# Side-chain changes at a minibinder's interface with profilin

The target was profilin from saccharomyceta.

Target sequence: MSWNQYTEGIVATGKLDKAAIYSAAGDSLWAETGGFQIAQQEITTIAGGYADPSQLQAHGLHVEGKKYFLLRADDRSIYAKQDDQGIVAVKTKQAIIIAHYPSGVQAQEATAVVEKWADYLIGVGY

Starting minibinder sequence: SLEAFLREQIEAEEERLRRAIEEGRSEAYIEILRSHNRALREFYERVRRAGGDAEELERIRRELLDQMAAFMARLAQEEAAQQ

Here is the predicted structure of the unmutated complex.
Amino acid sequence: MSWNQYTEGIVATGKLDKAAIYSAAGDSLWAETGGFQIAQQEITTIAGGYADPSQLQAHGLHVEGKKYFLLRADDRSIYAKQDDQGIVAVKTKQAIIIAHYPSGVQAQEATAVVEKWADYLIGVGY
Amino acid sequence: SLEAFLREQIEAEEERLRRAIEEGRSEAYIEILRSHNRALREFYERVRRAGGDAEELERIRRELLDQMAAFMARLAQEEAAQQ
Repeated sequence: MSWNQYTEGIVATGKLDKAAIYSAAGDSLWAETGGFQIAQQEITTIAGGYADPSQLQAHGLHVEGKKYFLLRADDRSIYAKQDDQGIVAVKTKQAIIIAHYPSGVQAQEATAVVEKWADYLIGVGY
Repeated sequence: SLEAFLREQIEAEEERLRRAIEEGRSEAYIEILRSHNRALREFYERVRRAGGDAEELERIRRELLDQMAAFMARLAQEEAAQQ
């Protein structure tokens, strides 16, 4: 997949340890770093959360079967945290970039990486 | 537009290169920046030559994303090596 290089680039920063890119509707996986297995219902709920965050607000965000507490959800960015690790999911016109940061990484550093990648996709038309 | 995006990227990356030289960053780091700057300028000229050719523009978008990914990976590796 030509998109595999992008998820590897995100992880190469050292601020995220897993990354994936989905279509904006969440119905097609474009790339994932090995073993980042997000269930279809999990990504579908996330994809709907940009327009209507009520499900995420009520039930939290689920990734790989783990529940994360929602910190932010707007029309572009969804951030969630479980203890000292978290999820960053940023929507572009055609895609959702979703990544996990482990314990020991500052949330702000992790979100900046994913937001920068989202800016690039948006700038080239994705 | 893709042309406008490339213009902005070229300006930003030229400034990053100037600062890297002023700060005395390693030759490897500076060459990563120079190589990327050359690629961006080539993409910019391709976009201008493409006119409204949708097929060529789509090829350019995909290739440009590949270049951005490779650049970010190389830069991140070099940044880690200097820590």

All structures and effects on binding described here are computational predictions and have not been measured experimentally.

## The face of helix 3

The first design, M72R, replaced a methionine in the binder's third helix that lay against target Trp117 and Tyr120. The calculation strongly disfavored it. No reliable bound arrangement emerged, probably because a charged group was a poor substitute for a flexible, nonpolar chain against these aromatic rings.

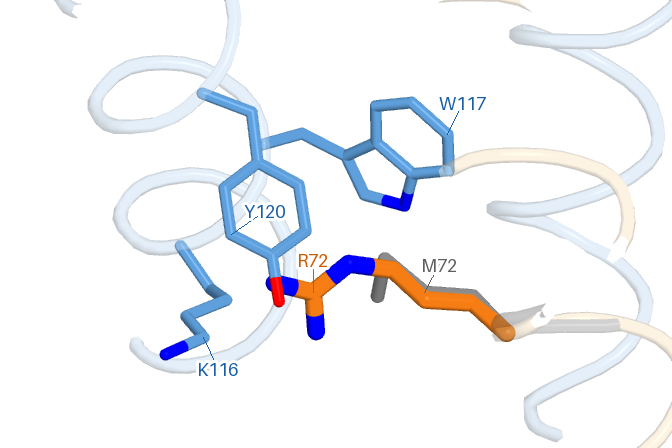
M72R, laid onto the parent's pose near target Lys116, Trp117 and Tyr120, with the old side chain gray, the new one orange and target residues blue. Only one of the repeated predictions is pictured each time, with dashes for its possible hydrogen bonds; the description keeps to bonds found in a majority of the models.

L64R altered a leucine in the same helix that rested on target Val124, and came out far behind in the prediction. The binder could not be placed with confidence, suggesting that the valine needed a nonpolar neighbor here.

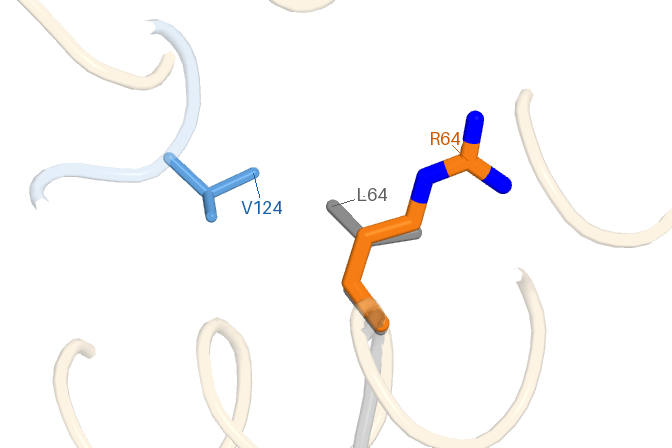
L64R beside target Val124.

Binder Ala73, which had no consistent contact with profilin, was enlarged in A73L. This change was predicted to be helpful, and the design became the parent. Leucine reached target Gly9, plausibly filling space left open by that residue's lack of a side chain. Binder Leu65 and Ala76 also gained contacts with target Met1 and Ala12, respectively, while binder Asp66 lost its hydrogen bonds to target Tyr6.

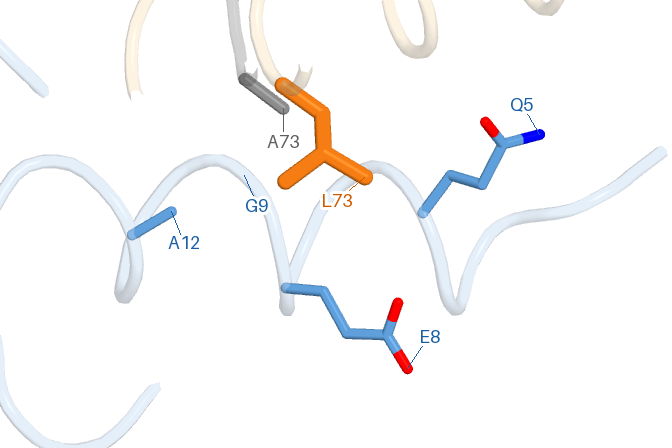
A73L with target Gln5, Glu8, Gly9 and Ala12.

## Helix 1 and the middle of helix 3

In the first helix, F5I replaced a phenylalanine lying across target Gly123 and Val124. It was predicted to be very harmful, and no dependable complex was obtained. Isoleucine is also hydrophobic, so shape probably mattered: a short, branched side chain cannot cover a surface as a flat ring does.

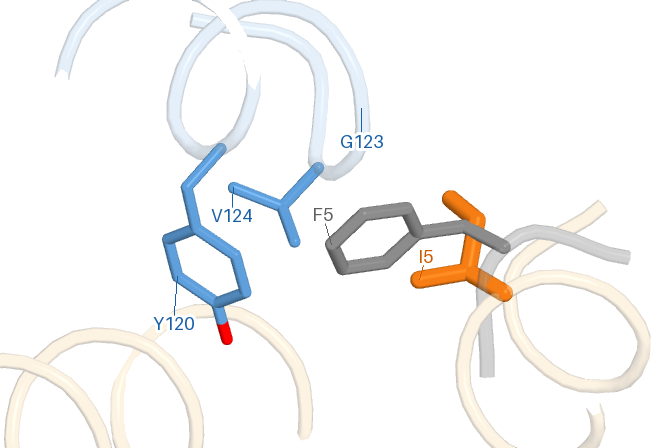
F5I near target Tyr120, Gly123 and Val124.

L65M changed a helix 3 leucine surrounded by target Met1, Trp3, Tyr6, Leu121, Val124 and Tyr126. The design fell behind the parent in the prediction. Methionine kept most of these neighbors and added a backbone hydrogen bond to target Tyr6, but lost target Met1. Its greater flexibility may have been a cost, although the contacts did not settle the cause.

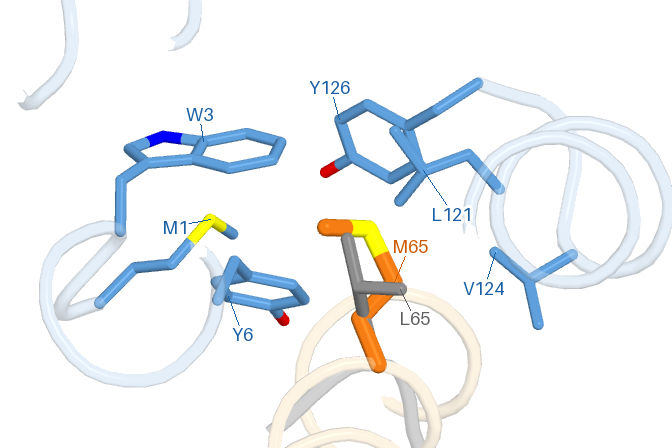
L65M among target Met1, Trp3, Tyr6, Leu121, Val124 and Tyr126.

A69G removed a methyl group that sat against target Gln5 and Tyr6. The calculation favored the change, which was carried forward. Glycine only grazed these residues and target Trp117, but binder Gln9 now met target Tyr120, and binder Leu65 exchanged its packing against target Tyr6 for a backbone hydrogen bond. Glycine usually destabilizes a helix, yet here it may have let the backbone settle closer to profilin.

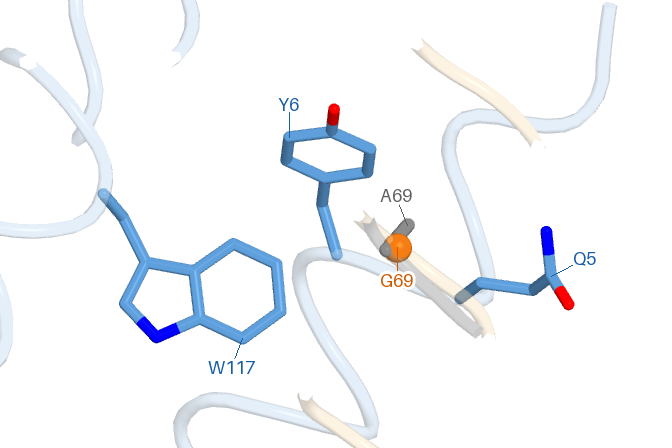
A69G with target Gln5, Tyr6 and Trp117.

## The ends of the interface

Late in helix 3, A80R lengthened an alanine that made no lasting contact with the target. The change was predicted to be harmless but no real improvement, and was not kept. Arginine formed a hydrogen bond to the backbone of target Ala12, perhaps worth little at an edge where water could do the same.

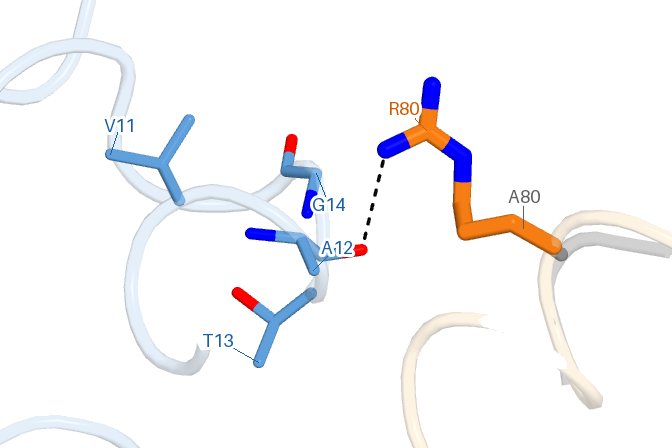
A80R near target Val11, Ala12, Thr13 and Gly14.

At the start of helix 1, L2Y replaced a leucine that only brushed target Val124. The calculation disfavored it. Tyrosine made fuller contact with the valine, but binder Arg61 lost its hydrogen bond to that residue's backbone, so the ring may have displaced a more useful interaction.

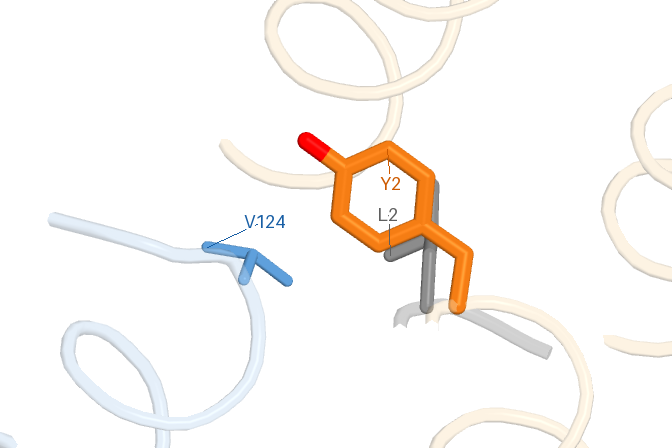
L2Y beside target Val124.

R61E reversed the charge of that arginine in helix 3, which both leaned on target Val124 and bonded to its backbone. This change was predicted to be harmful. Glutamate scarcely reached the valine and could not donate a hydrogen bond to a backbone carbonyl, the likely reason for the setback. A new bond from binder Asp66 to target Ser2 did not compensate.

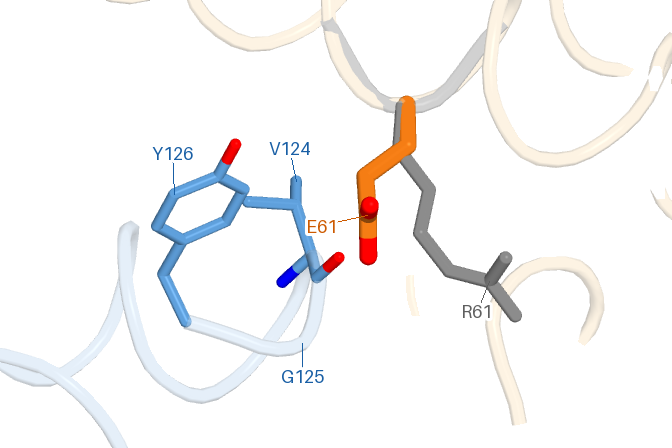
R61E with target Val124, Gly125 and Tyr126.

## The surface around profilin's termini

L65N introduced a polar amide where the parent's leucine touched target Met1, Leu121, Val124 and Tyr126 and made a backbone hydrogen bond to target Tyr6. The prediction placed it about level with the parent, which was retained. Asparagine contacted target Trp3, Tyr6 and Tyr126, kept the backbone bond and added a side-chain bond to Tyr6. Binder Asp66 and Leu73 also engaged target Gln5. These gains apparently offset the lost nonpolar contacts.

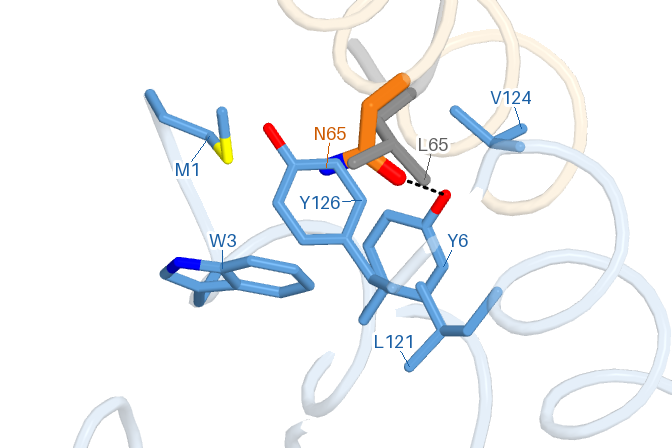
L65N among target Met1, Trp3, Tyr6, Leu121, Val124 and Tyr126.

L65D put aspartate in place of the same leucine, amid the same largely nonpolar neighbors. The calculation disfavored it heavily and gave no trustworthy binding position. Since the similarly sized asparagine had been tolerated, the likely problem was shielding a negative charge from water.

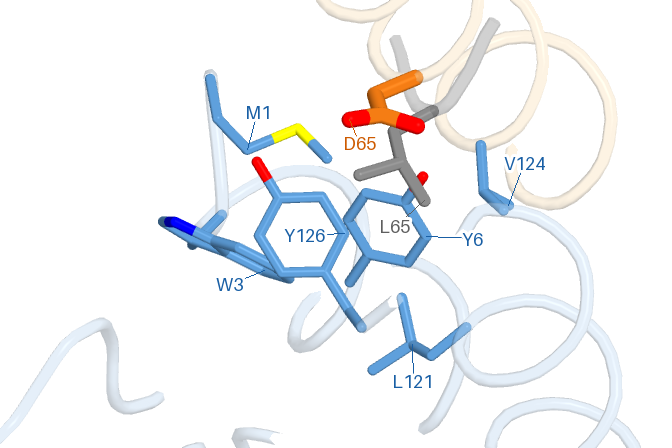
L65D among target Met1, Trp3, Tyr6, Leu121, Val124 and Tyr126.

F5N replaced the binder's phenylalanine, which by now covered target Tyr120, Gly123 and Val124. It came out behind in the prediction. Asparagine touched only Gly123 and bonded to its backbone, while binder Leu2 met target Val124 and binder Glu13 bonded to target Tyr120. The polar bonds may explain why this design retained a defined complex when F5I had not, but neither substitute appeared to replace the ring's coverage.

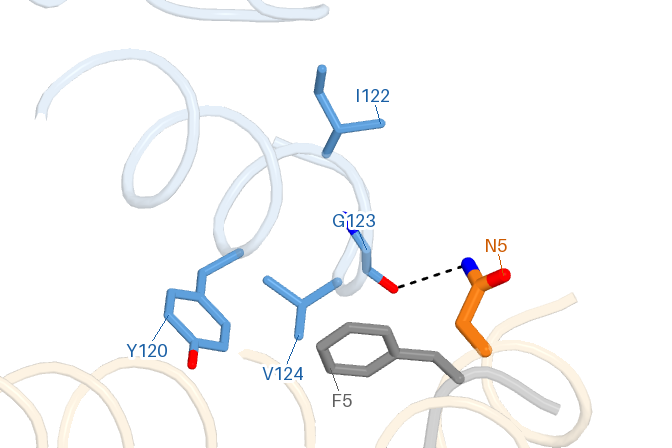
F5N near target Tyr120, Ile122, Gly123 and Val124.

L65F substituted an aromatic ring for the leucine lying between target Met1, Leu121, Val124 and Tyr126. This design came out ahead in the prediction and became the parent. Phenylalanine gave up Val124 but added packing against target Ser2, Trp3 and Tyr6, keeping the backbone bond to Tyr6. Binder Gly69 gained its own backbone bond to that tyrosine, and binder Leu73 reached target Gln5. A broad, rigid ring probably fitted this aromatic pocket better than leucine or methionine did.

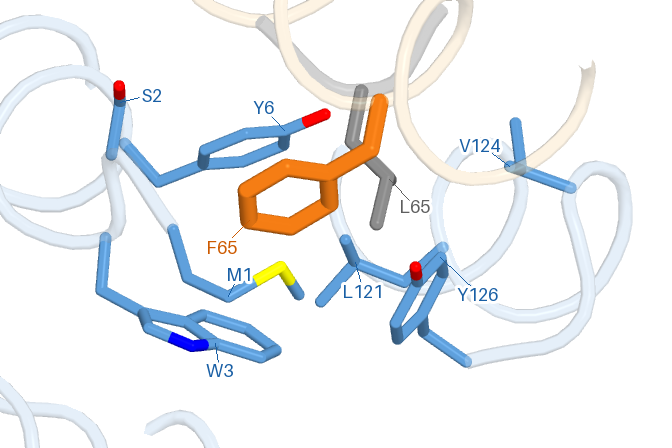
L65F among target Met1, Ser2, Trp3, Tyr6, Leu121, Val124 and Tyr126.

## Along helix 3

M68G removed a side chain that rested on target Tyr120. The change was predicted to be helpful and was kept. Glycine made only glancing contact with target Tyr6 and Tyr120, and binder Gln9 lost its contact with Tyr120, but the backbone of binder Leu64 now formed a hydrogen bond to that tyrosine. Removing bulk may have allowed the tyrosine to approach the helix.

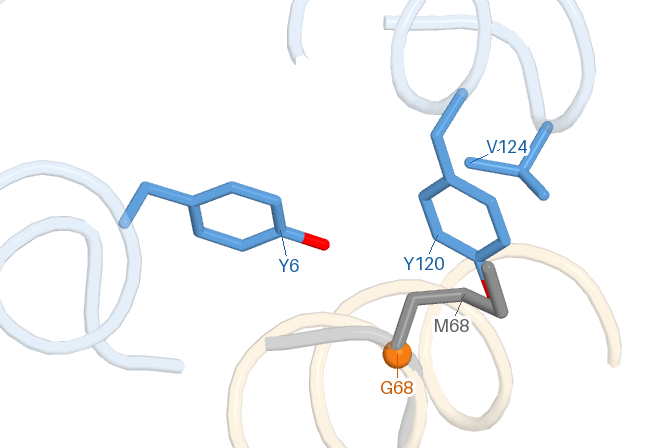
M68G with target Tyr6, Tyr120 and Val124.

R61V shortened the arginine that packed against target Val124 and bonded to its backbone. The calculation went against this design. The new valine touched target Tyr126 instead and, like glutamate, supplied no hydrogen bond, suggesting that the position needed a long donor side chain.

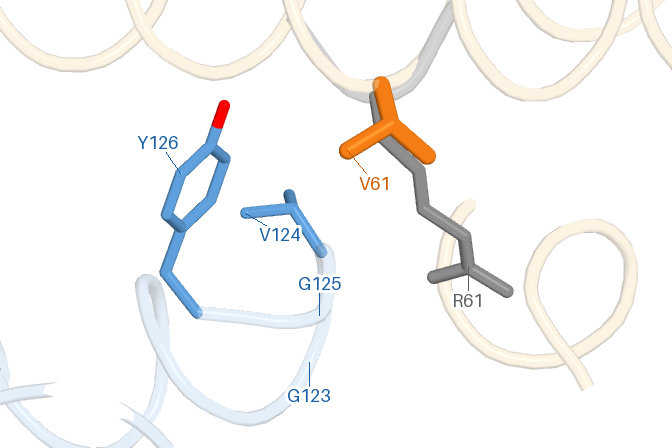
R61V with target Gly123, Val124, Gly125 and Tyr126.

A70R replaced an alanine that just skimmed target Gln5. It was predicted to be essentially neutral and was not adopted. Arginine made equally little contact, presumably because it extended toward solvent.

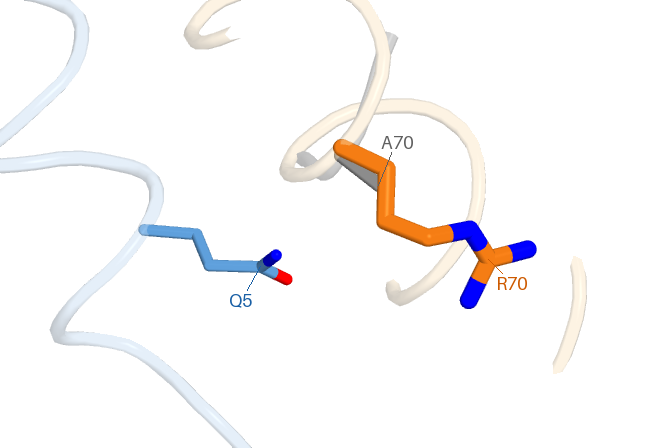
A70R beside target Gln5.

## What profilin asks of a binder

The best design combined A73L + A69G + L65F + M68G. It came out far ahead of the starting binder in the prediction, with a confidently modeled interface.

Its sequence: SLEAFLREQIEAEEERLRRAIEEGRSEAYIEILRSHNRALREFYERVRRAGGDAEELERIRRELFDQGGAFMLRLAQEEAAQQ

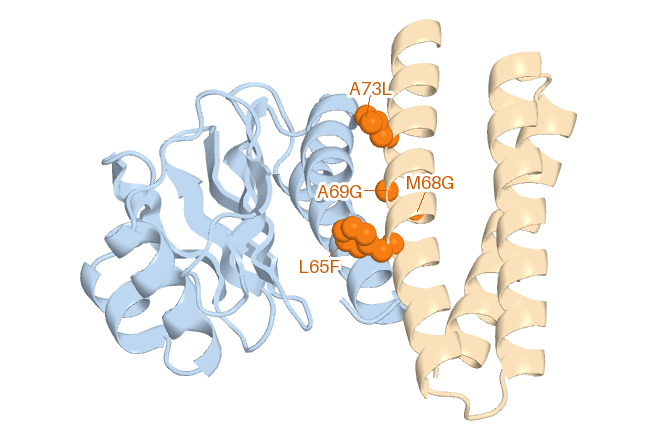
The final complex, with profilin pale blue, the binder pale orange and side chains differing from the start as orange spheres.

The predictions favored a binder whose third helix lay close against profilin's terminal helices. Binder position 65 did best with phenylalanine, in the pocket formed by target Met1, Ser2, Trp3, Tyr6, Leu121 and Tyr126. Sizable nonpolar side chains were preferred on either side: binder Leu64 against target Val124, Met72 against target Tyr6, Trp117 and Tyr120, and Leu73 against target Glu8 and Gly9. Glycine was favored at binder positions 68 and 69, probably because the helix backbone could then form hydrogen bonds with target Tyr120 and Tyr6. Around target Val124, the calculation preferred the ring of binder Phe5 and the backbone-directed hydrogen bond of binder Arg61.

The predictions argued most strongly against arginine at binder positions 64 and 72, aspartate at 65 and isoleucine at 5. They also disfavored tyrosine at 2, asparagine at 5, methionine at 65 and both replacements of Arg61, while arginine at 70 or 80 offered no clear benefit. Overall, they favored close-fitting, uncharged side chains at the center of the interface, with room left for profilin's tyrosines to reach the binder's backbone.